The target is a small conserved domain protein from Enterobacterales, possibly one domain of a longer chain.

Target sequence: MKLIYCKFFKKKMPQLESQPFPGKLGKRIFYEISKEAWNFWIVQQTILINEKNIDVSSKENREFLMKKMEDFFFLK

The binder is an antibody Fv, starting from: VH: EVQLVQSGAEVKKPGASVKVSCKASGYTFTDDNIHWVRQAPGQGLEWIGGINPESGSTVYRRKFQGRVTMTADTSTSTVYMELSSLRSEDTAVYYCARTTEEIPLDVWGQGTLVTVSS VL: DVQVTQSPSSLSASVGDRVTITCRSSQSLGRLQDYATFSWYLHKPGKAPQLLIYEASNRASGVPDRFSGSGSGTDFTLTISSLQPEDFATYYCMQSLGPIYTFGQGTKVEIK

Structure prediction before any mutation:
């Protein structure tokens, strides 16, 4: 189990097993966001999608969710 | 001395928007986050959301998502919170408060009364 | 959403009494509960809230040592060892989970 400094919880915590998606943000999340913070976001995203009836087949909505994820993890 | 000074009281009609300002002094504005908290009459404290003034990134409580917008102006060291589609239950005192790396909501503004009535 | 419940909702006490207020978070967080932190705030009518305790037990600068915090997991307490006349206020706990904050409903302390 590899530990990283999680920027969301601000403590050393287990890392994700792999980069969650390609690109710069996916790499940043892999190195800076713990497995537990990732799982917490996934629950919050699911709730948001269901409560707002977000159609994830829409490119605009996927970009919105990506932006909200970035803000969620990296608000100082 | 760290201070957060808020704009004055507002009276609004249902359906309108309100924008409250919070001017920071006594610290490096971009080092710490600013959060907003409200208290409706006879109610407890309710967290609304927060902003990183350096990046402009925001996190909102889900019930306010879609109605609240927080922005920051680094040139004036001022954060703004705008709440739209006002209803009578939005009548409250609105506070801004600073969050440092270690300490949440350590310094608070004086509060801004927003009254929503017909 | 996480829910945070304070107990009691109100109390009356005399100067010099020991007062204990408890705060419990919902268990819907599962393992994330180990990463939550708790703080305590004092709020008097007409004034801004004031931080008392952060990270469960750390006293904020300038806060008298009669205020102490403790707890772990889902259960946290604020203790006022010897209540003073200026301690009449409403007290709030707040759970922090990263930048996500959840207040308890408050405890009104009245001095008689």
């Amino acid at each position: 189990m590899k530990l990283i400094y999680c920027k969301f919880f601000k403590k050393k915590m287990p890392q994700l097993e792999s980069q969650p998606f390609p690109g710069k943000l996916g790499k940043r999340i892999f190195y800076e966001i713990s497995k537990e913070a990732w799982n917490f976001w996934i629950v919050q995203q699911t709730i948001l999608i269901n409560e707002k009836n977000i159609d994830v087949s829409s490119k605009e909505n996927r970009e919105f969710l990506m932006k909200k994820m970035e803000d969620f993890f990296f608000l100082k | 001395e760290v201070q957060l000074v808020q704009s004055g009281a507002e009276v609004k009609k249902p359906g309108a928007s309100v924008k409250v300002s919070c001017k920071a002094s006594g610290y490096t504005f971009t080092d710490d986050n600013i959060h907003w908290v409200r208290q409706a009459p006879g109610q407890g404290l309710e967290w609304i959301g927060g902003i990183n003034p350096e990046s402009g990134s925001t996190v909102y409580r889900r019930k306010f998502q879609g109605r609240v917008t927080m922005t920051a102006d680094t040139s004036t060291s001022t954060v703004y919170m705008e709440l739209s589609s006002l209803r009578s239950e939005d009548t409250a005192v609105y506070y801004c408060a600073r969050t440092t790396e270690e300490i949440p909501l350590d310094v608070w503004g004086q509060g801004t009364l927003v009254t929503v009535s017909s | 959403d996480v829910q945070v419940t304070q107990s009691p909702s109100s109390l009356s006490a005399s100067v010099g009494d020991r007062v204990t207020i408890t705060c419990r978070s919902s268990q819907s967080l599962g393992r994330l509960q180990d990463y939550a932190t708790f703080s305590w705030y004092l709020h008097k009518p007409g004034k801004a809230p004031q931080l008392l305790i952060y990270e469960a037990s750390n006293r904020a600068s300038g806060v008298p040592d009669r205020f102490s915090g403790s707890g772990s997991g889902t259960d946290f307490t604020l203790t006022i060892s010897s209540l003073q006349p200026e301690d009449f206020a409403t007290y709030y706990c707040m759970q922090s989970l990263g930048p996500i904050y959840t207040f308890g409903q408050g405890t009104k302390v009245e001095i008689k």

The site combines a hydrophobic patch (F8, F9, F40, F72, L75) with charged residues such as E51, E70, D71 and the C-terminal K76. Binder residues are marked heavy or light and numbered sequentially along each chain, while unmarked residues are the target's. Every structure and binding effect here is computed, not measured.

## Trial 1: heavy D31E + light D34E

Following heavy D31E + light D34E, predicted binding is essentially unaltered. Both edits lengthen an acidic side chain by one carbon. Heavy 31, in CDR-H1, hydrogen bonds to K76 through its backbone, which either residue can do, and light 34, in CDR-L1, only grazes K11 in both versions. Heavy N52 loses its packing against K76. The start remains the working design.

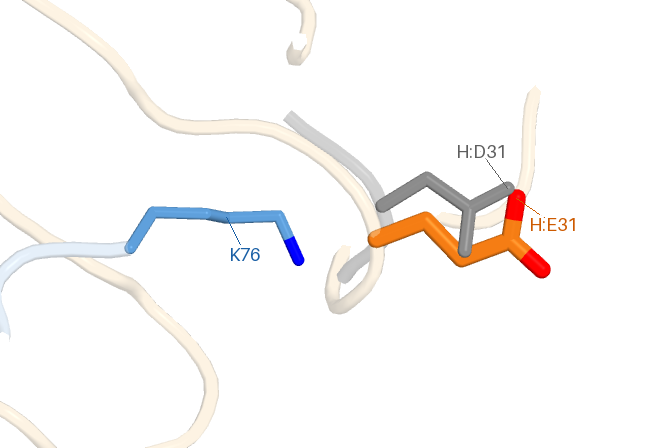
Heavy D31E beside K76, with the old side chain gray, the new one orange and the target blue. Only one of the repeated predictions is pictured each time, with dashes for its possible hydrogen bonds; the description keeps to bonds found in a majority of the models.

## Trial 2: heavy T30P + heavy V59E

With heavy T30P + heavy V59E, the binder likely ranks far below the working design in predicted binding. Heavy T30 makes a backbone hydrogen bond to K76, and heavy V59, in CDR-H2, rests against L75. The variant cannot be placed reliably on the target. Proline may distort CDR-H1, or glutamate may bury a charge against leucine, but the effects cannot be separated.

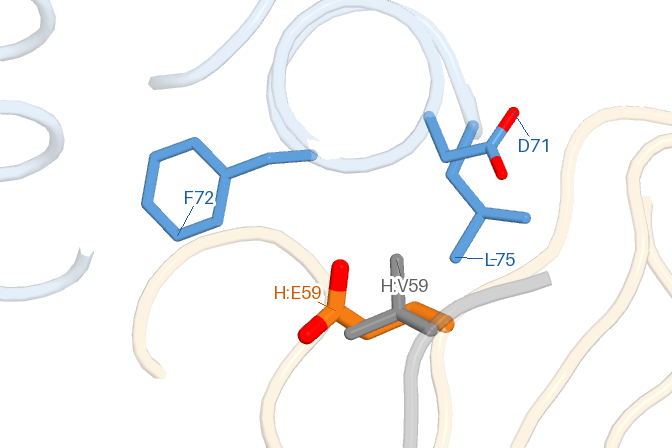
Heavy V59E with target D71, F72 and L75.

## Trial 3: heavy S57R

With heavy S57R included, the binder is predicted to outbind the working design by a wide margin. Serine at this CDR-H2 position reaches only D71. Arginine forms salt bridges with E70 and D71 and also lies against F74 and L75. That broader coverage seems to outweigh the nearby positive charge of R28 and the loss of the K76 contacts made by heavy N52 and heavy E54. The edit is carried forward.

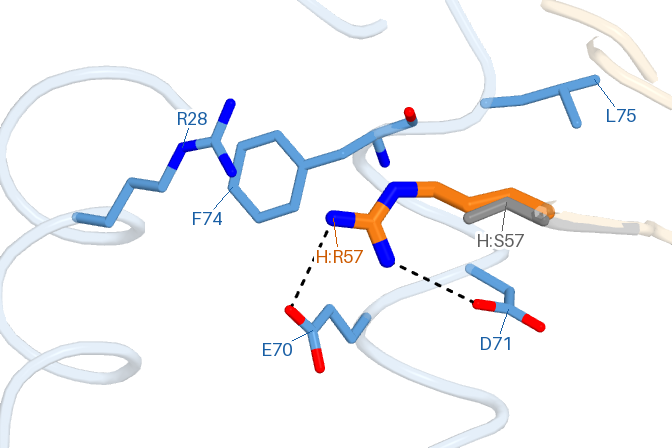
Heavy S57R with target R28, E70, D71, F74 and L75.

## Trial 4: light L32F

Light L32F is predicted to be about neutral for binding, relative to the working design. The CDR-L1 leucine touches F9, E36 and F40, whereas phenylalanine keeps F40 and shifts toward N39 and V43. Heavy E101 also gains a backbone hydrogen bond to K10. This looks like an even trade of packing partners, and leucine stays.

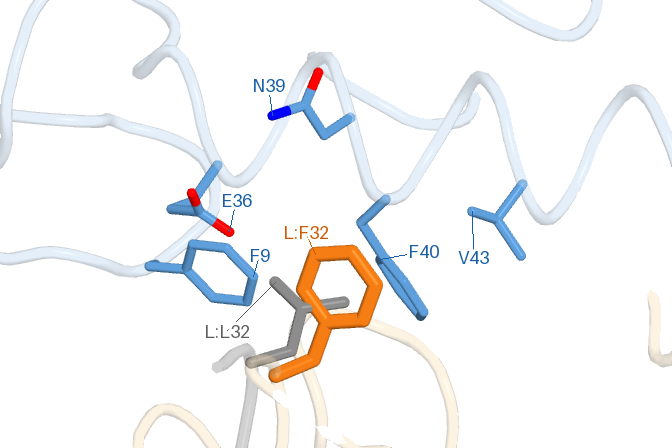
Light L32F with target F9, E36, N39, F40 and V43.

## Trial 5: light L32D + light G98R

Predicted binding after light L32D + light G98R: sharply reduced. No dependable bound structure emerges, so any explanation rests on the old contacts. Aspartate would replace a leucine lying against F9 and F40 with a negative charge near E36. Light G98, in CDR-L3, just brushes F8 and F9, where arginine may not fit. Either edit could be responsible.

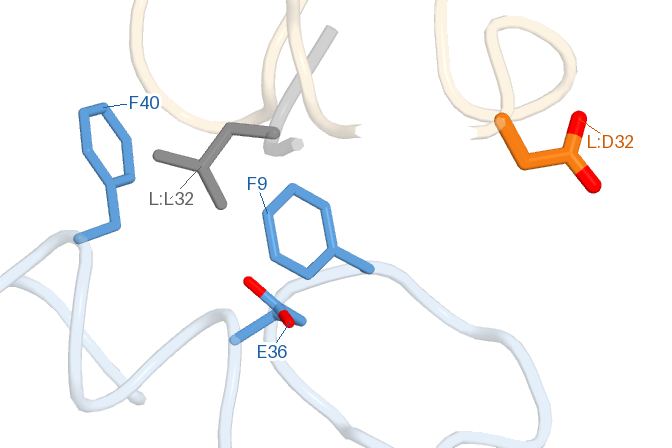
Light L32D, overlaid on the earlier design's pose, with target F9, E36 and F40.

## Trial 6: heavy T58I

Following heavy T58I, computed binding is greatly reduced. This CDR-H2 threonine has only glancing contact with K68, D71 and L75, and the variant's placement is uncertain, so the contacts do not explain the drop. The hydroxyl may help hold the loop in shape.

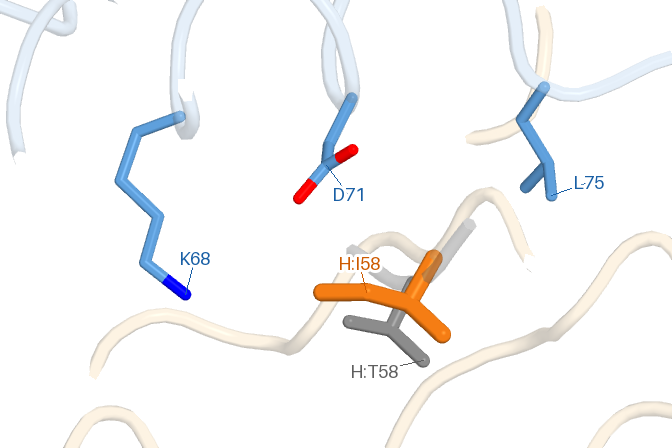
Heavy T58I with target K68, D71 and L75.

## Trial 7: heavy V59Y

With heavy V59Y, the binder is expected to rank well below the working design. Valine sits against L75, while the tyrosine variant finds no convincing binding mode. The space there probably suits a compact aliphatic group better than a large ring with a polar tip.

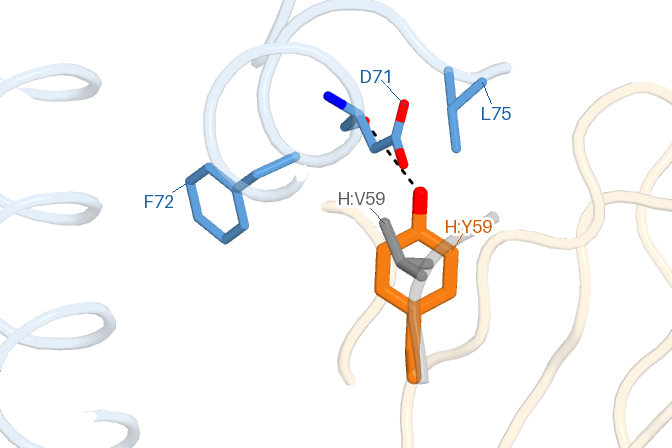
Heavy V59Y with target D71, F72 and L75.

## Trial 8: light L97I + light I100L

As long as light L97I + light I100L is included, the binder is predicted to outbind the working design. Both CDR-L3 positions keep their partners: F9 and F40 for light 97, F40 and F72 for light 100. Elsewhere, light R31 now touches E36, and heavy R57 comes near the like-charged K67.

Leucine and isoleucine differ only in branching, so a closer fit to the aromatic rings is a plausible reason. Neither edit can be credited alone, and both join the working design.

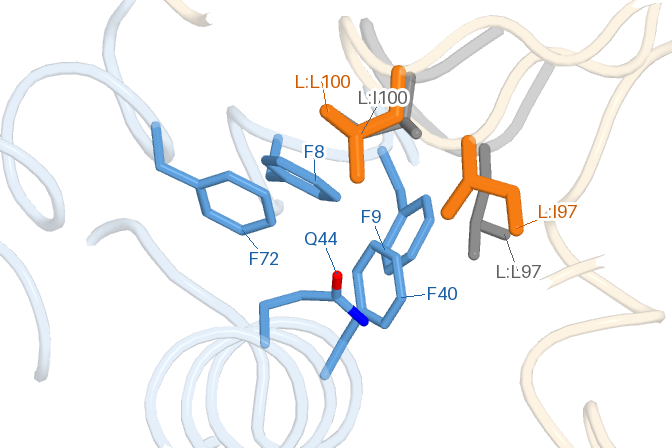
Light L97I + light I100L with target F8, F9, F40, Q44 and F72.

## Trial 9: heavy T58W

Heavy T58W is predicted to be highly detrimental to binding, relative to the working design. The threonine now makes a backbone hydrogen bond to K68. Tryptophan could in principle keep that bond, yet the variant has no trustworthy pose. As with isoleucine, a larger side chain lacking the hydroxyl may disturb the loop between heavy R57 and heavy V59.

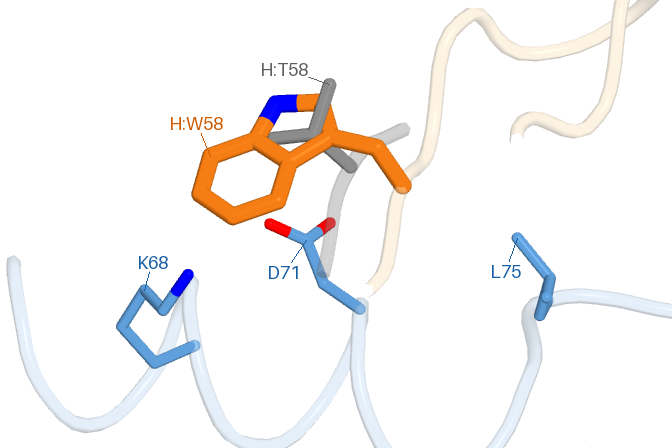
Heavy T58W with target K68, D71 and L75.

## Trial 10: heavy N33W + heavy R57N

Computed binding after heavy N33W + heavy R57N: much reduced. Heavy N33, in CDR-H1, lies against K76, and heavy R57 spans E70, D71, F74 and L75. The new contacts cannot be read with confidence. Tryptophan may crowd the target's C-terminus, while the shorter, neutral asparagine would give up the salt bridges and probably some packing.

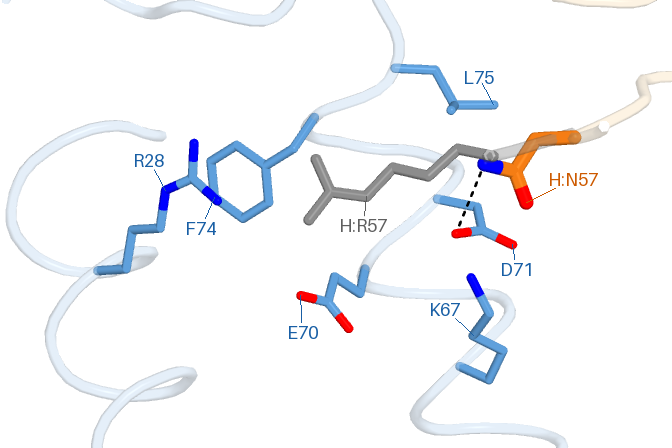
Heavy R57N with target R28, K67, E70, D71, F74 and L75.

## Trial 11: heavy N52D

Following heavy N52D, predicted binding is enhanced. The CDR-H2 asparagine touches L75 and hydrogen bonds to its backbone. Aspartate, similar in shape but negative, still touches L75 and engages K76 through packing, a salt bridge and a hydrogen bond to the lysine's backbone.

Heavy T30 and heavy N33 also gain hydrogen bonds to K76, and heavy E54 recovers its salt bridge, while heavy T58 lets go of K68 and light P99 of L75. A fuller polar network around the terminal lysine probably accounts for the gain. The edit is kept.

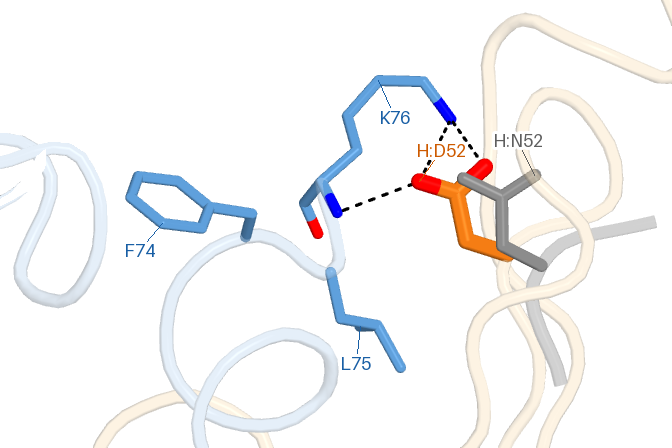
Heavy N52D with target F74, L75 and K76.

## Trial 12: heavy R57H

With heavy R57H, the binder likely ranks alongside the working design in predicted binding. Histidine still covers E70, D71, F74 and L75. It trades the salt bridges for a hydrogen bond to D71 and avoids the like-charge encounters with R28 and K67. Heavy N33 picks up L75, and heavy T58 regains its bond to K68. Arginine stays, but its advantage over serine may owe more to reach and packing than to charge.

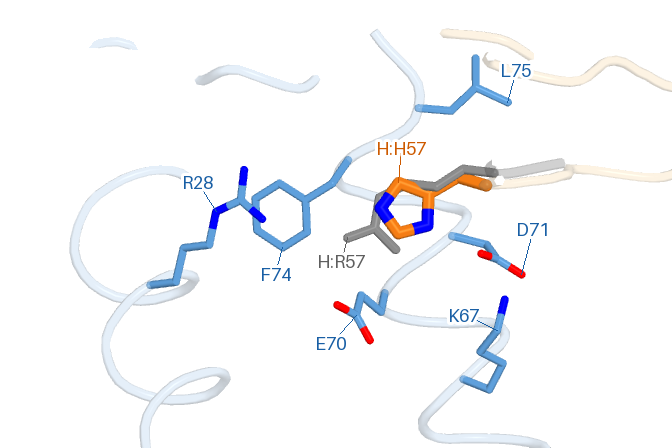
Heavy R57H with target R28, K67, E70, D71, F74 and L75.

## Trial 13: heavy D32W

With heavy D32W included, the binder is expected to track the working design closely. Aspartate and tryptophan alike only skim K76, though heavy T58 gains a backbone hydrogen bond to D71. This CDR-H1 side chain seems too peripheral for the added bulk to matter, and the edit is not kept.

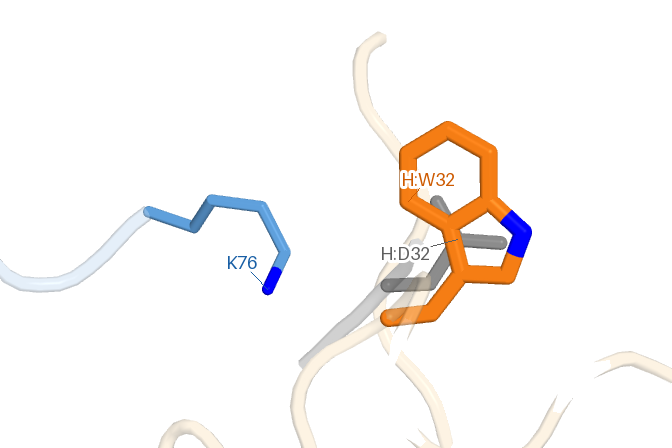
Heavy D32W with target K76.

## Trial 14: heavy N33Y + heavy R57W

Heavy N33Y + heavy R57W is predicted to be strongly detrimental to binding. The edits replace an asparagine bonded to the K76 backbone and an arginine paired with E70 and D71, and no reliable complex results. Histidine shows that heavy 57 can accept a small ring, so excess bulk at either position is a reasonable guess. Heavy 33 has only changed together with heavy 57, leaving its own role unresolved.

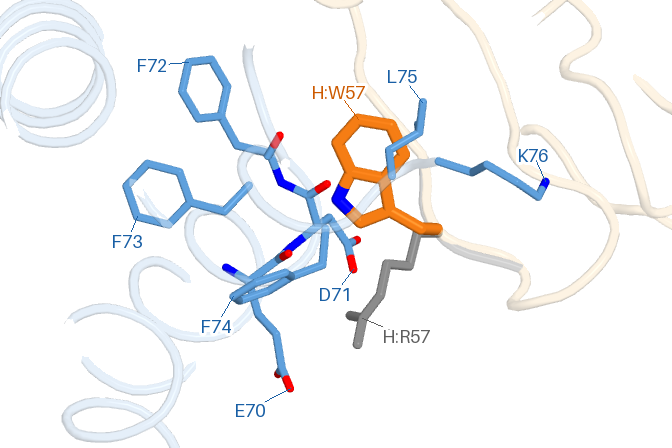
Heavy R57W, overlaid on the earlier design's pose, with target residues E70 through K76.

## Trial 15: heavy V59I + light L32F

Predicted binding after heavy V59I + light L32F: about unchanged. Isoleucine keeps L75 and also reaches F72, while phenylalanine keeps F40 and swaps F9 for N39. Since light L32F is about neutral alone in an earlier background, heavy 59 seems to tolerate one more aliphatic carbon. Neither edit is carried forward.

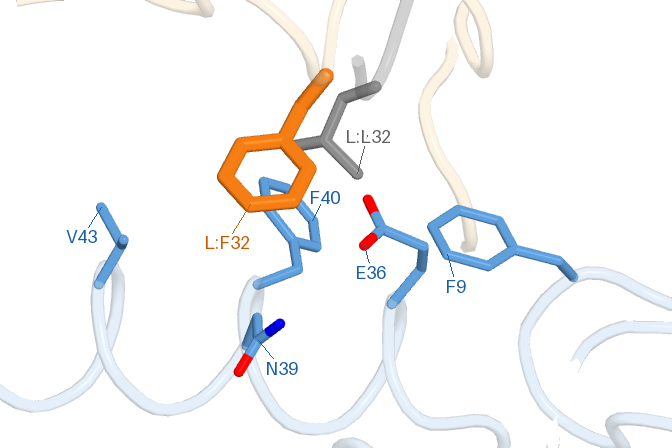
Light L32F with target F9, E36, N39, F40 and V43.

## Trial 16: heavy D52P + light L32I

Following heavy D52P + light L32I, modelled binding falls steeply. The variant has no well-defined position on the target. Proline removes the carboxylate that holds K76 and may bend CDR-H2, making it the likelier culprit. Still, isoleucine could fit F9 and F40 less well than leucine does, and neither edit is tested alone.

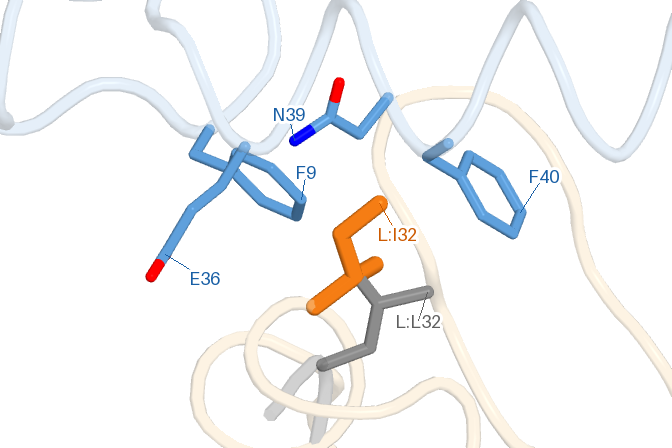
Light L32I with target F9, E36, N39 and F40.

## Trial 17: heavy E54D

With heavy E54D, the binder is expected to rank level with the working design. The shorter CDR-H2 acid loses its salt bridge and hardly reaches K76, while heavy N33 gains a hydrogen bond to that lysine. The bridge appears dispensable, perhaps because heavy D52 already supplies a countercharge. Glutamate stays.

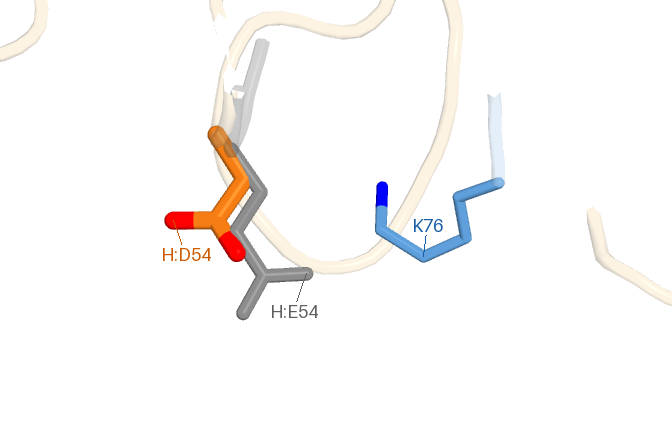
Heavy E54D with target K76.

## What the target wants

The best design carries heavy N52D + heavy S57R + light L97I + light I100L and is predicted to bind far better than the start, with a confidently modelled interface.

Final sequence: VH: EVQLVQSGAEVKKPGASVKVSCKASGYTFTDDNIHWVRQAPGQGLEWIGGIDPESGRTVYRRKFQGRVTMTADTSTSTVYMELSSLRSEDTAVYYCARTTEEIPLDVWGQGTLVTVSS VL: DVQVTQSPSSLSASVGDRVTITCRSSQSLGRLQDYATFSWYLHKPGKAPQLLIYEASNRASGVPDRFSGSGSGTDFTLTISSLQPEDFATYYCMQSIGPLYTFGQGTKVEIK

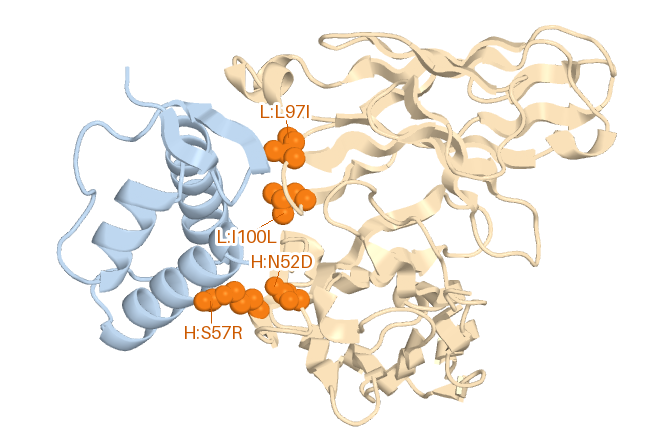
The final complex, with the target pale blue, the binder pale orange and the side chains that differ from the start as orange spheres.

The predictions favor a CDR-H2 that closely follows the target's C-terminal stretch. That means aspartate at heavy 52 for K76, arginine or histidine at heavy 57 to cover E70, D71, F74 and L75, threonine at heavy 58, and valine or probably isoleucine at heavy 59 against L75.

On the aromatic patch they favor hydrophobic side chains: light I97 paired with light L100, and leucine or phenylalanine at light 32. Light Y35 and light P99 add packing there, and heavy R62 bridges to E51, though these positions are never varied.

The predictions argue against large hydrophobic residues at heavy 58 and tyrosine at heavy 59. Less certainly, because the edits come in pairs, they disfavor acids at heavy 59 or light 32, proline at heavy 30 or heavy 52, arginine at light 98, large aromatics at heavy 33, and asparagine or tryptophan at heavy 57. The edits tried at heavy 31, heavy 32, heavy 54 and light 34 make little predicted difference.